User: The target is a MarR-type helix-turn-helix protein from Sphingomonas, possibly just one domain of it. Where does this 78-residue minibinder sit on it?

Target: MFVEPRWDMLLDLYVARLKELKISVSSLCVAANIPTTTALRHIAELVQHGEIKRTPDPTDQRRAFLDLSDHTFARMNDWIDHCL

Starting binder: QQEEEEEEEKYMKKVVRALEYAAEVAEEFKENGNEEKAEKVVRLIALLRRLVASASSPSLINTALELFEILLDRIKKQ

Structure prediction before any mutation:
Amino acid sequence: MFVEPRWDMLLDLYVARLKELKISVSSLCVAANIPTTTALRHIAELVQHGEIKRTPDPTDQRRAFLDLSDHTFARMNDWIDHCL
Amino acid sequence: QQEEEEEEEKYMKKVVRALEYAAEVAEEFKENGNEEKAEKVVRLIALLRRLVASASSPSLINTALELFEILLDRIKKQ
Repeated sequence: MFVEPRWDMLLDLYVARLKELKISVSSLCVAANIPTTTALRHIAELVQHGEIKRTPDPTDQRRAFLDLSDHTFARMNDWIDHCL
Repeated sequence: QQEEEEEEEKYMKKVVRALEYAAEVAEEFKENGNEEKAEKVVRLIALLRRLVASASSPSLINTALELFEILLDRIKKQ
């Protein structure tokens, strides 16, 4: 069946947010198990569409963090509520 | 490739143990008359199975396990 890297990325970010952990762009790319350039393109699209937010690390300009947008986080909370 | 297969097997063993534990938790809730919590645990078991079945990598299996543990803890503490 399909590999759905967008869903996988959102799930990783959802769990990280629940654990109050920050995830860097590089960490998410490694976890995606797809070519890095493809992973970066999906991340850019998710940011462009407002599903996730990219924030530069204030202590290290070479690093950026990713987090779900509040809207997407709320949608994923609703998803969990409907599953349970 | 050999490392990925060993890592996947490691996480799948954790999945089996997690499912066995959750089944015991659901049975305990049922025996104590807490049918609502028992049903939530059964649904959580189904969710973990679905997420693991669709996982594209050992890393995502681990992510599903982490979510499962968070949600099980929340059900137990309700």

Advisor: The site is mostly helical. Binder helix 2 lies against target Trp79 and Leu84. Helix 3 covers target Leu11, Tyr14, Val15, Leu18 and Ile80, a hydrophobic surface bordered by Asp8, Asp12 and Lys19. All structures and binding outcomes here are computed, and only experiments could confirm them.

User: Binder Arg43 and Leu44 touch target Leu84, Leu47 rests on target Trp79, and Arg50 is marginal. What does Arg43Tyr/Leu44Trp/Leu47Val/Arg50Ala do?

Advisor: It is predicted to bind far worse than the start. Trp44 reaches target Ile80, Cys83 and Leu84, but Tyr43 lacks arginine's hydrogen bond to the Leu84 backbone, and Val47 loses steady contact. Those losses may outweigh the added packing.

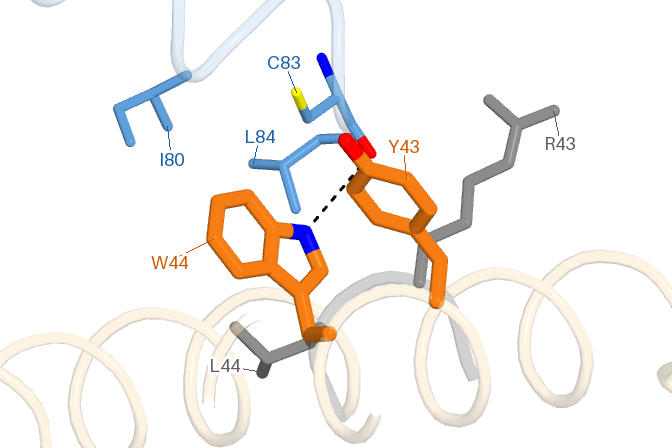
Leu44Trp and Arg43Tyr, with old side chains gray and new ones orange, beside target Ile80, Cys83 and Leu84 in blue. Each close-up shows one of several predicted models, with close polar atoms joined by dashes; only those that persist from model to model count as bonds in the text.

User: What about Ser57Asn/Ser59Asn/Leu60Ala/Glu66Asp? The old residues meet target Asn33, Ala31 (faintly), Asp8 and Lys19, respectively.

Advisor: This mutant ranks about the same, so the start remains the current lead. Asp66 keeps the salt bridge to target Lys19, and Asn59 settles against Ala31, perhaps offsetting lighter contacts at binder positions 57 and 60.

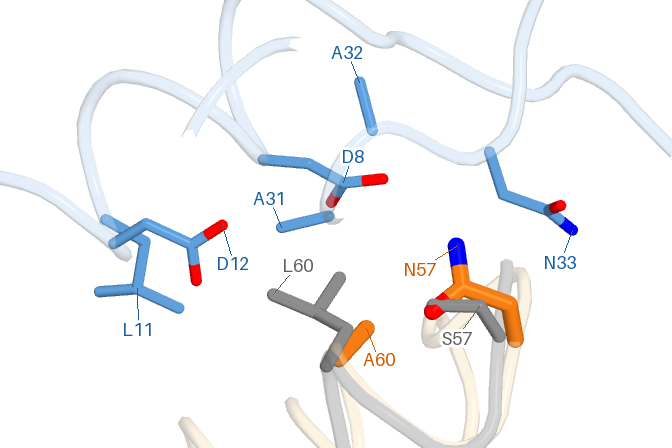
Ser57Asn and Leu60Ala near target Asp8, Ala31, Ala32 and Asn33.

User: And Glu4Val/Leu47Val/Glu66Arg/Ile70Leu? Glu4 grazes target Asn33, while the others contact target Trp79, Lys19 and Leu18.

Advisor: It ranks far worse, and the binder cannot be placed reliably. Arg66 would put a positive charge beside target Lys19, a plausible but unproven cause.

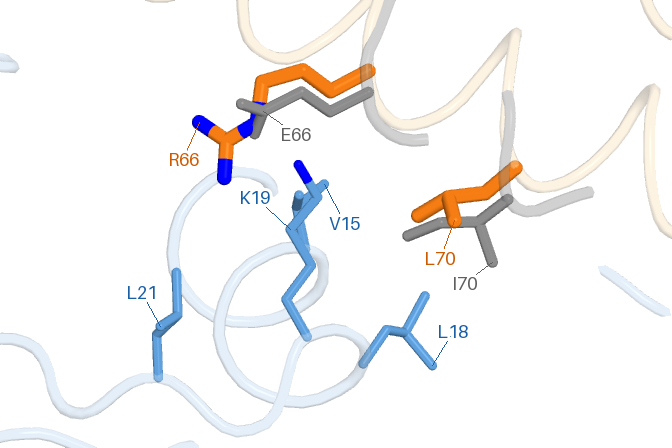
Glu66Arg and Ile70Leu with target Val15, Leu18 and Lys19.

User: Binder Leu60 lies against target Asp8 and Ile70 against target Leu18, while Lys40 and Ile75 skim target Leu84. How does Lys40Leu/Leu60Lys/Ile70Trp/Ile75Met fare?

Advisor: It is predicted to bind much more weakly. Lys60 gains a salt bridge to target Asp12, but binder Thr63 stops packing there and binder Ser56 loses its hydrogen bond to target Asp8. The new charge pair may come at its neighbours' expense.

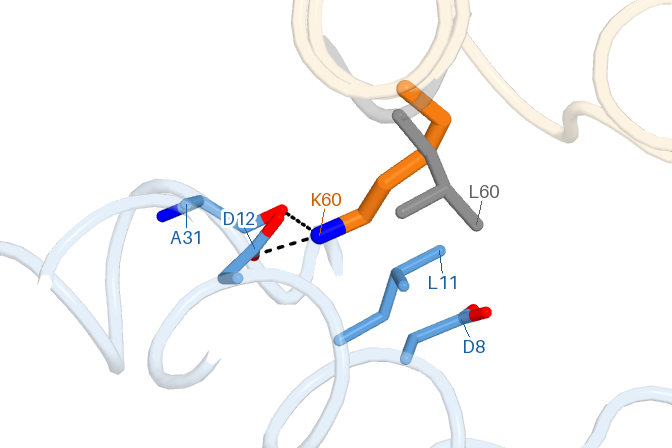
Leu60Lys among target Asp8, Leu11, Asp12 and Ala31.

User: Binder Thr63 nestles among target Leu11, Asp12 and Val15, hydrogen-bonding to the aspartate. What if it changes along with three peripheral residues, in Arg50Ile/Ser57Asp/Ser59Tyr/Thr63Tyr?

Advisor: That ranks far worse, with no trustworthy model of the complex. Tyrosine may be too large for threonine's space, though the other mutations could contribute.

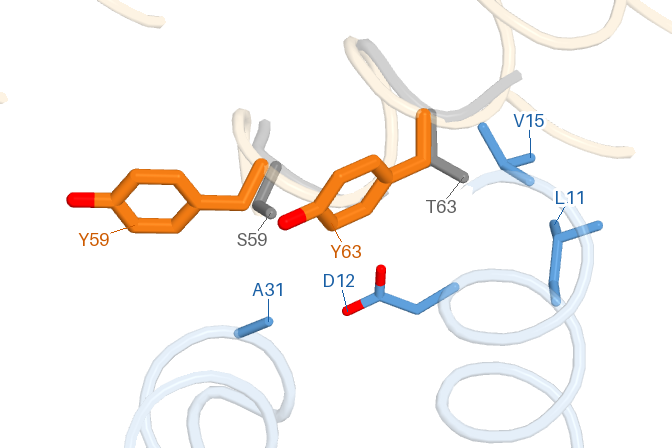
Thr63Tyr and Ser59Tyr with target Leu11, Asp12, Val15 and Ala31.

User: How about Arg43Asn/Ser54Thr/Ser57Asn/Leu60Ala? Ser54 has no stable contact, and the others touch target Leu84, Asn33 and Asp8.

Advisor: This mutant is predicted to bind better and becomes the current lead, carrying all four mutations forward. Asn43 keeps both the packing and the backbone hydrogen bond at target Leu84. Thr54 stays out of contact, while Asn57 and Ala60 touch only lightly. Asparagine may hold Leu84 with less flexibility to lose than arginine, but no mutation is isolated and the contacts offer no clear explanation.

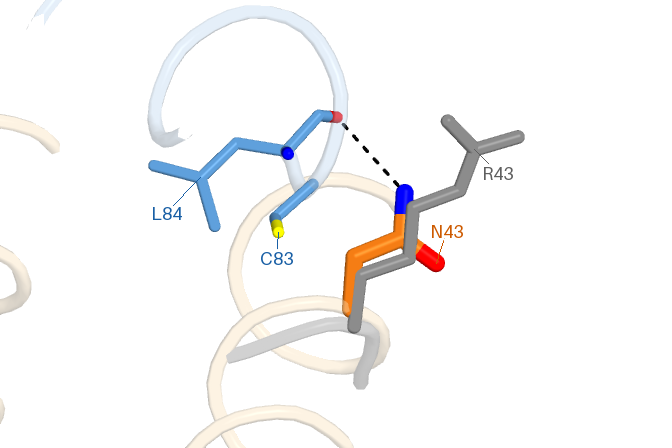
Arg43Asn beside target Cys83 and Leu84.

User: Binder Leu47 now covers target Trp79 and Cys83, with Leu44 still on target Leu84. What happens with Leu44Val/Leu47Lys/Asn57Ser/Ala60Gly?

Advisor: Against the current lead, it ranks far worse. Lys47 hydrogen-bonds to the target's Trp79 backbone, but Val44 and Asn43 shift from target Leu84 to Cys83. Although binder Lys40 picks up Leu84, placing a charge on this hydrophobic patch is probably costly.

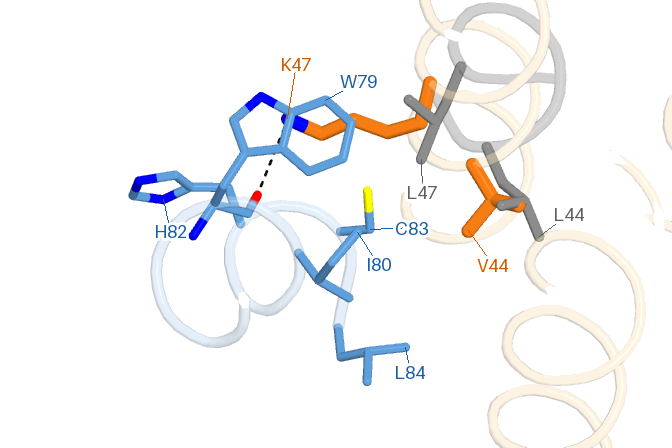
Leu47Lys and Leu44Val facing target Trp79, Cys83 and Leu84.

User: And Arg50Phe/Glu66Leu/Ile70Leu/Ile75Tyr? Glu66 pairs with target Lys19, Ile70 covers target Leu18 and Lys19, and the other two hardly make contact.

Advisor: The mutant is predicted to bind far more weakly. Leu70 keeps its partners and Tyr75 reaches target Leu84, but Leu66 trades the salt bridge for packing against target Val15. Binder Leu51 also loses its contact with target Trp79. Either loss could matter.

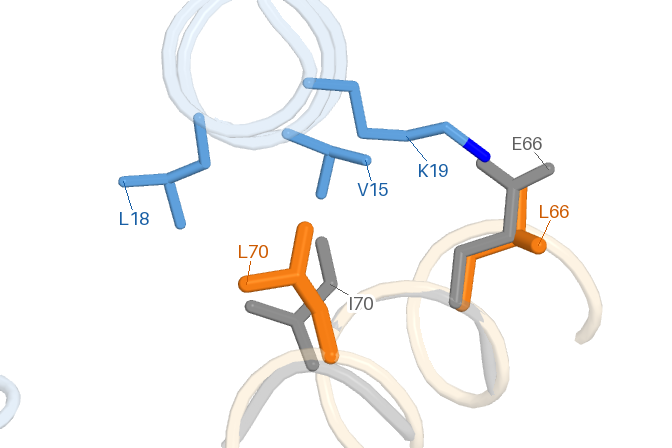
Ile70Leu and Glu66Leu alongside target Val15, Leu18 and Lys19.

User: Binder Leu67 sits on target Tyr14 and Val15. What about Asn43Gln/Leu47Phe/Glu66Tyr/Leu67Tyr, which also changes partners of target Leu84, Trp79 and Lys19?

Advisor: It ranks far worse, and its placement is too uncertain to read contacts from. Three new aromatic rings may crowd the interface, and tyrosine cannot supply glutamate's charge.

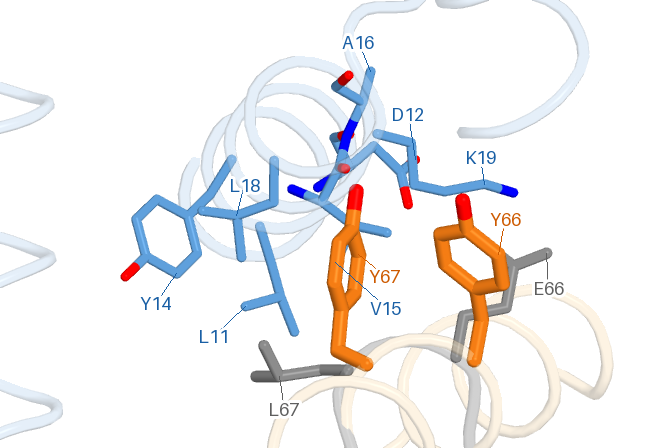
Leu67Tyr and Glu66Tyr, laid onto the earlier design's pose, near target Tyr14, Val15 and Lys19.

User: What does Glu4Arg/Leu44Phe/Arg50Glu/Glu66Ser do? Of these, only Leu44 and Glu66 make firm contacts, with target Leu84 and Lys19.

Advisor: It is predicted to bind much worse. Phe44 still meets target Leu84, but binder Asn43 lets go of it, and Ser66 only brushes target Lys19. Losing polar contacts on both helices is a likely reason.

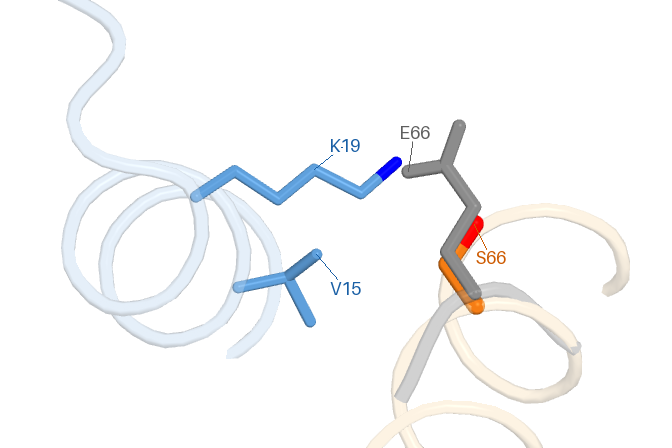
Glu66Ser opposite target Val15 and Lys19.

User: How does Leu44Val/Asn57Val/Thr63Arg/Ile70Tyr compare? It replaces the threonine among target Leu11, Asp12 and Val15, plus residues by target Leu84, Asn33 and Leu18.

Advisor: It ranks far worse. Arg63 forms a salt bridge with target Asp12 but gives up Leu11 and Val15, and binder Glu66 loses its bridge to target Lys19. As with tyrosine, the result suggests that position 63 needs something compact.

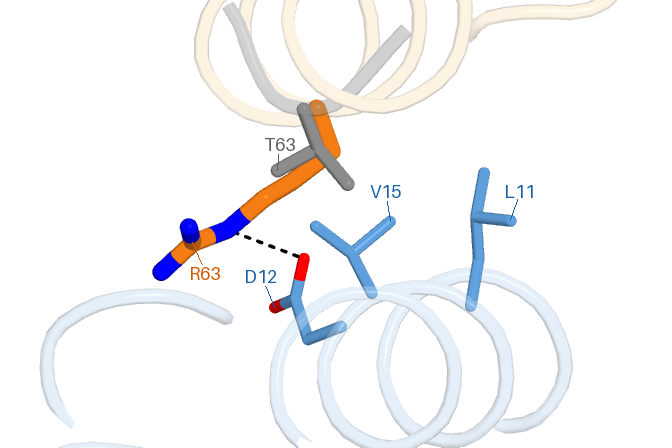
Thr63Arg with target Leu11, Asp12 and Val15.

User: And Asn43Leu/Leu44Met/Ser59Trp/Glu66Ile? The first two hold target Leu84, Ser59 grazes target Ala31, and Glu66 pairs with target Lys19.

Advisor: This one is predicted to bind far more weakly. Leu43 and Met44 still contact target Leu84, Ile66 leans on target Val15, and Trp59 finds no lasting partner. Hydrophobic contact apparently cannot replace the lost backbone hydrogen bond and salt bridge.

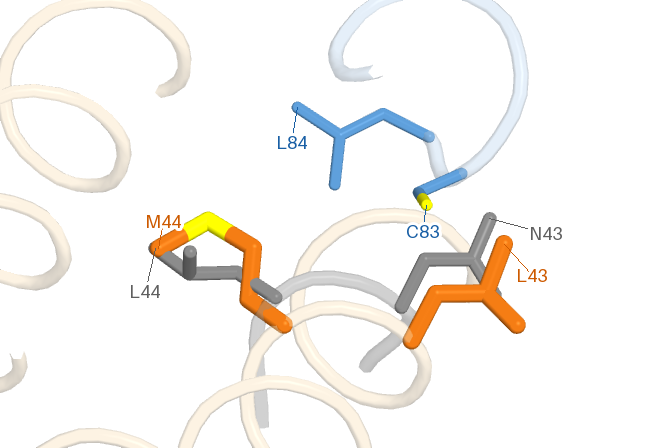
Asn43Leu and Leu44Met next to target Cys83 and Leu84.

User: Binder Leu71 rests against target Ile80. What about Glu4Ser/Asn43Thr/Ile70Leu/Leu71Met, which also alters residues by target Asn33, Leu84 and Leu18?

Advisor: It ranks far worse. Leu70 and Met71 preserve their contacts, and Met71 adds target Leu84. However, Thr43 makes no hydrogen bond there, and binder Leu47 and Leu51 come off target Cys83 and Trp79, respectively. Helix 2 may be less well seated.

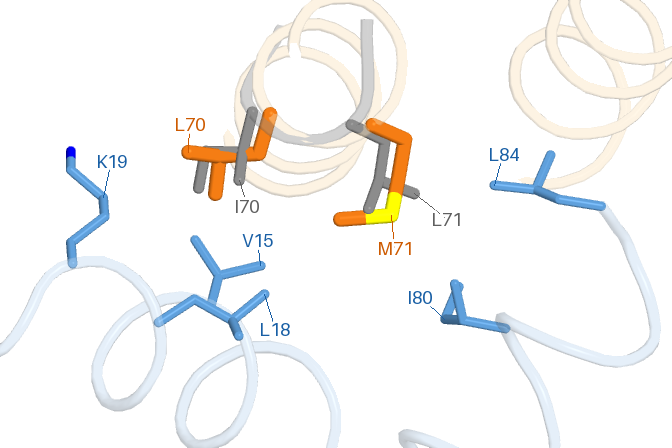
Ile70Leu and Leu71Met with target Leu18, Lys19, Ile80 and Leu84.

User: What happens with Leu47Phe/Arg50Leu/Ser59Asn/Ile70Ala? Leu47 covers target Trp79 and Cys83, Ile70 covers target Leu18 and Lys19, and the others touch faintly.

Advisor: The mutant is predicted to bind far worse. Phe47 keeps its partners, Asn59 hydrogen-bonds to the target's Ala31 backbone, and binder Arg74 pairs with target Asp81. But Ala70 scarcely reaches target Leu18, and binder Leu51 leaves target Trp79, so lost hydrophobic packing probably dominates.

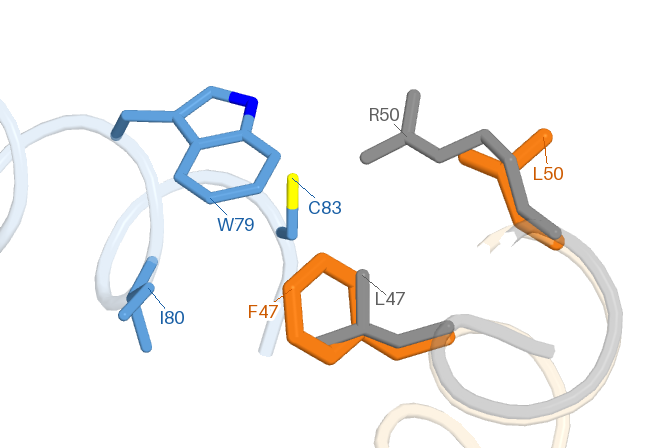
Leu47Phe and Arg50Leu near target Trp79, Ile80 and Cys83.

User: How about Asn43Asp/Leu44Phe/Arg50Lys/Ala60Ser, changing both partners of target Leu84 and two marginal residues?

Advisor: It ranks much worse. Asp43 and Phe44 still touch target Leu84, but the backbone hydrogen bond disappears, as does binder Leu47's contact with target Cys83. Unlike asparagine, a charged aspartate side chain cannot donate a hydrogen bond, which may be part of the reason.

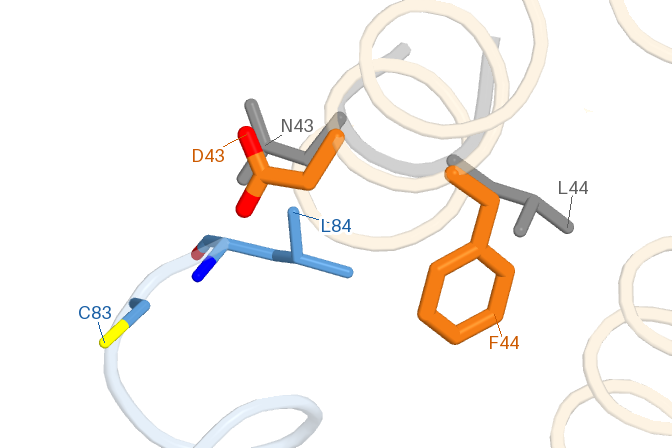
Asn43Asp and Leu44Phe beside target Cys83 and Leu84.

User: And Tyr21Lys/Pro58Ala/Ser59Asn/Thr63Val? The first two lack steady contacts, Ser59 skims target Ala31, and Thr63 hydrogen-bonds to target Asp12.

Advisor: It is predicted to bind more tightly, and all four mutations join the current lead. Val63 retains the packing against target Leu11, Asp12 and Val15, while Asn59 takes over the Asp12 hydrogen bond and rests on target Ala31. Binder Asn57 gains a hydrogen bond to the target's Ala32 backbone.

Valine has threonine's shape without the hydroxyl, so it may suit this partly hydrophobic spot once a neighbour satisfies the aspartate. Ser59Asn also appears in mutants that bring no gain, so any benefit seems to depend on context. The mutations at 21 and 58 could also act through the binder's fold.

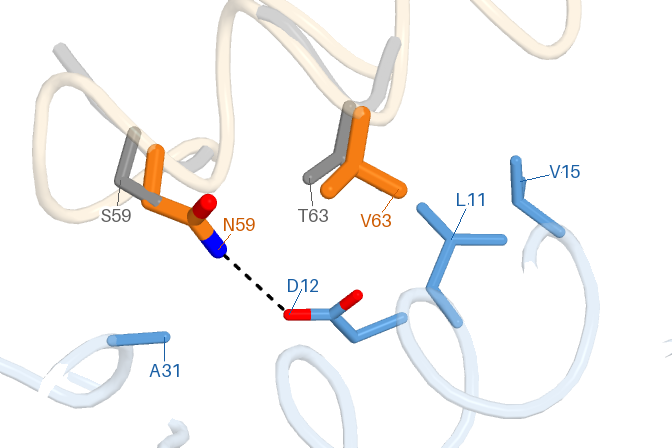
Thr63Val and Ser59Asn with target Leu11, Asp12, Val15 and Ala31.

User: What does Asn43Gln/Leu44His/Leu47Ile/Glu66Tyr do? The old residues engage target Leu84, Trp79, Cys83 and Lys19.

Advisor: Compared with the current lead, it ranks far worse. Gln43 loses the hydrogen bond, His44 has no stable contact, Ile47 only grazes its patch, and Tyr66 lies on target Val15 and Lys19 without a salt bridge. These losses probably add up.

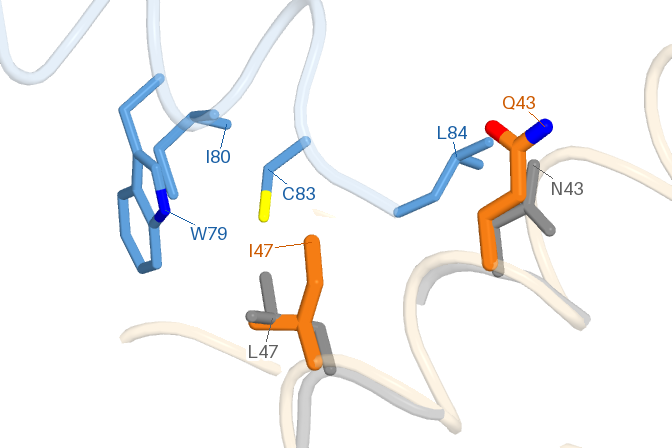
Leu47Ile and Asn43Gln facing target Trp79, Ile80, Cys83 and Leu84.

User: Which design is best overall?

Advisor: The current lead, which is predicted to bind better than the start. It carries Tyr21Lys/Arg43Asn/Ser54Thr/Ser57Asn/Pro58Ala/Ser59Asn/Leu60Ala/Thr63Val.

Final binder: QQEEEEEEEKYMKKVVRALEKAAEVAEEFKENGNEEKAEKVVNLIALLRRLVATASNANAINVALELFEILLDRIKKQ

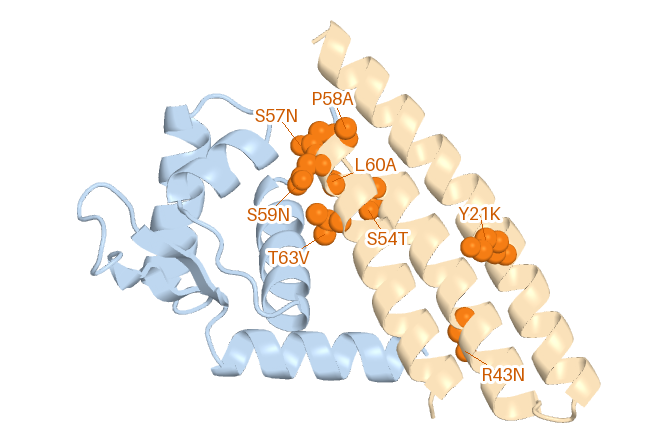
The final complex, with the target pale blue, the binder pale orange and side chains that differ from the start as orange spheres.

User: What does this target want from a binder?

Advisor: The predictions favor a moderately sized aliphatic core. Binder Leu44, Leu47, Leu51 and Leu71 cover target Trp79, Ile80, Cys83 and Leu84, while a compact Val63, with Leu67 and Ile70, covers target Leu11, Tyr14, Val15 and Leu18.

Around that core, they favor well-placed polar groups. Binder Asn43 and Asn57 hydrogen-bond to the target backbone at Leu84 and Ala32, binder Ser56 and Asn59 serve target Asp8 and Asp12, and an acidic residue at 66 pairs with target Lys19.

They disfavor bulk at binder position 63, removing the negative charge at 66, losing the hydrogen bond at 43, and replacing Leu44, Leu47 or Ile70, even when new contacts appear. Because every mutant changes several residues together, these preferences for single positions remain inferences.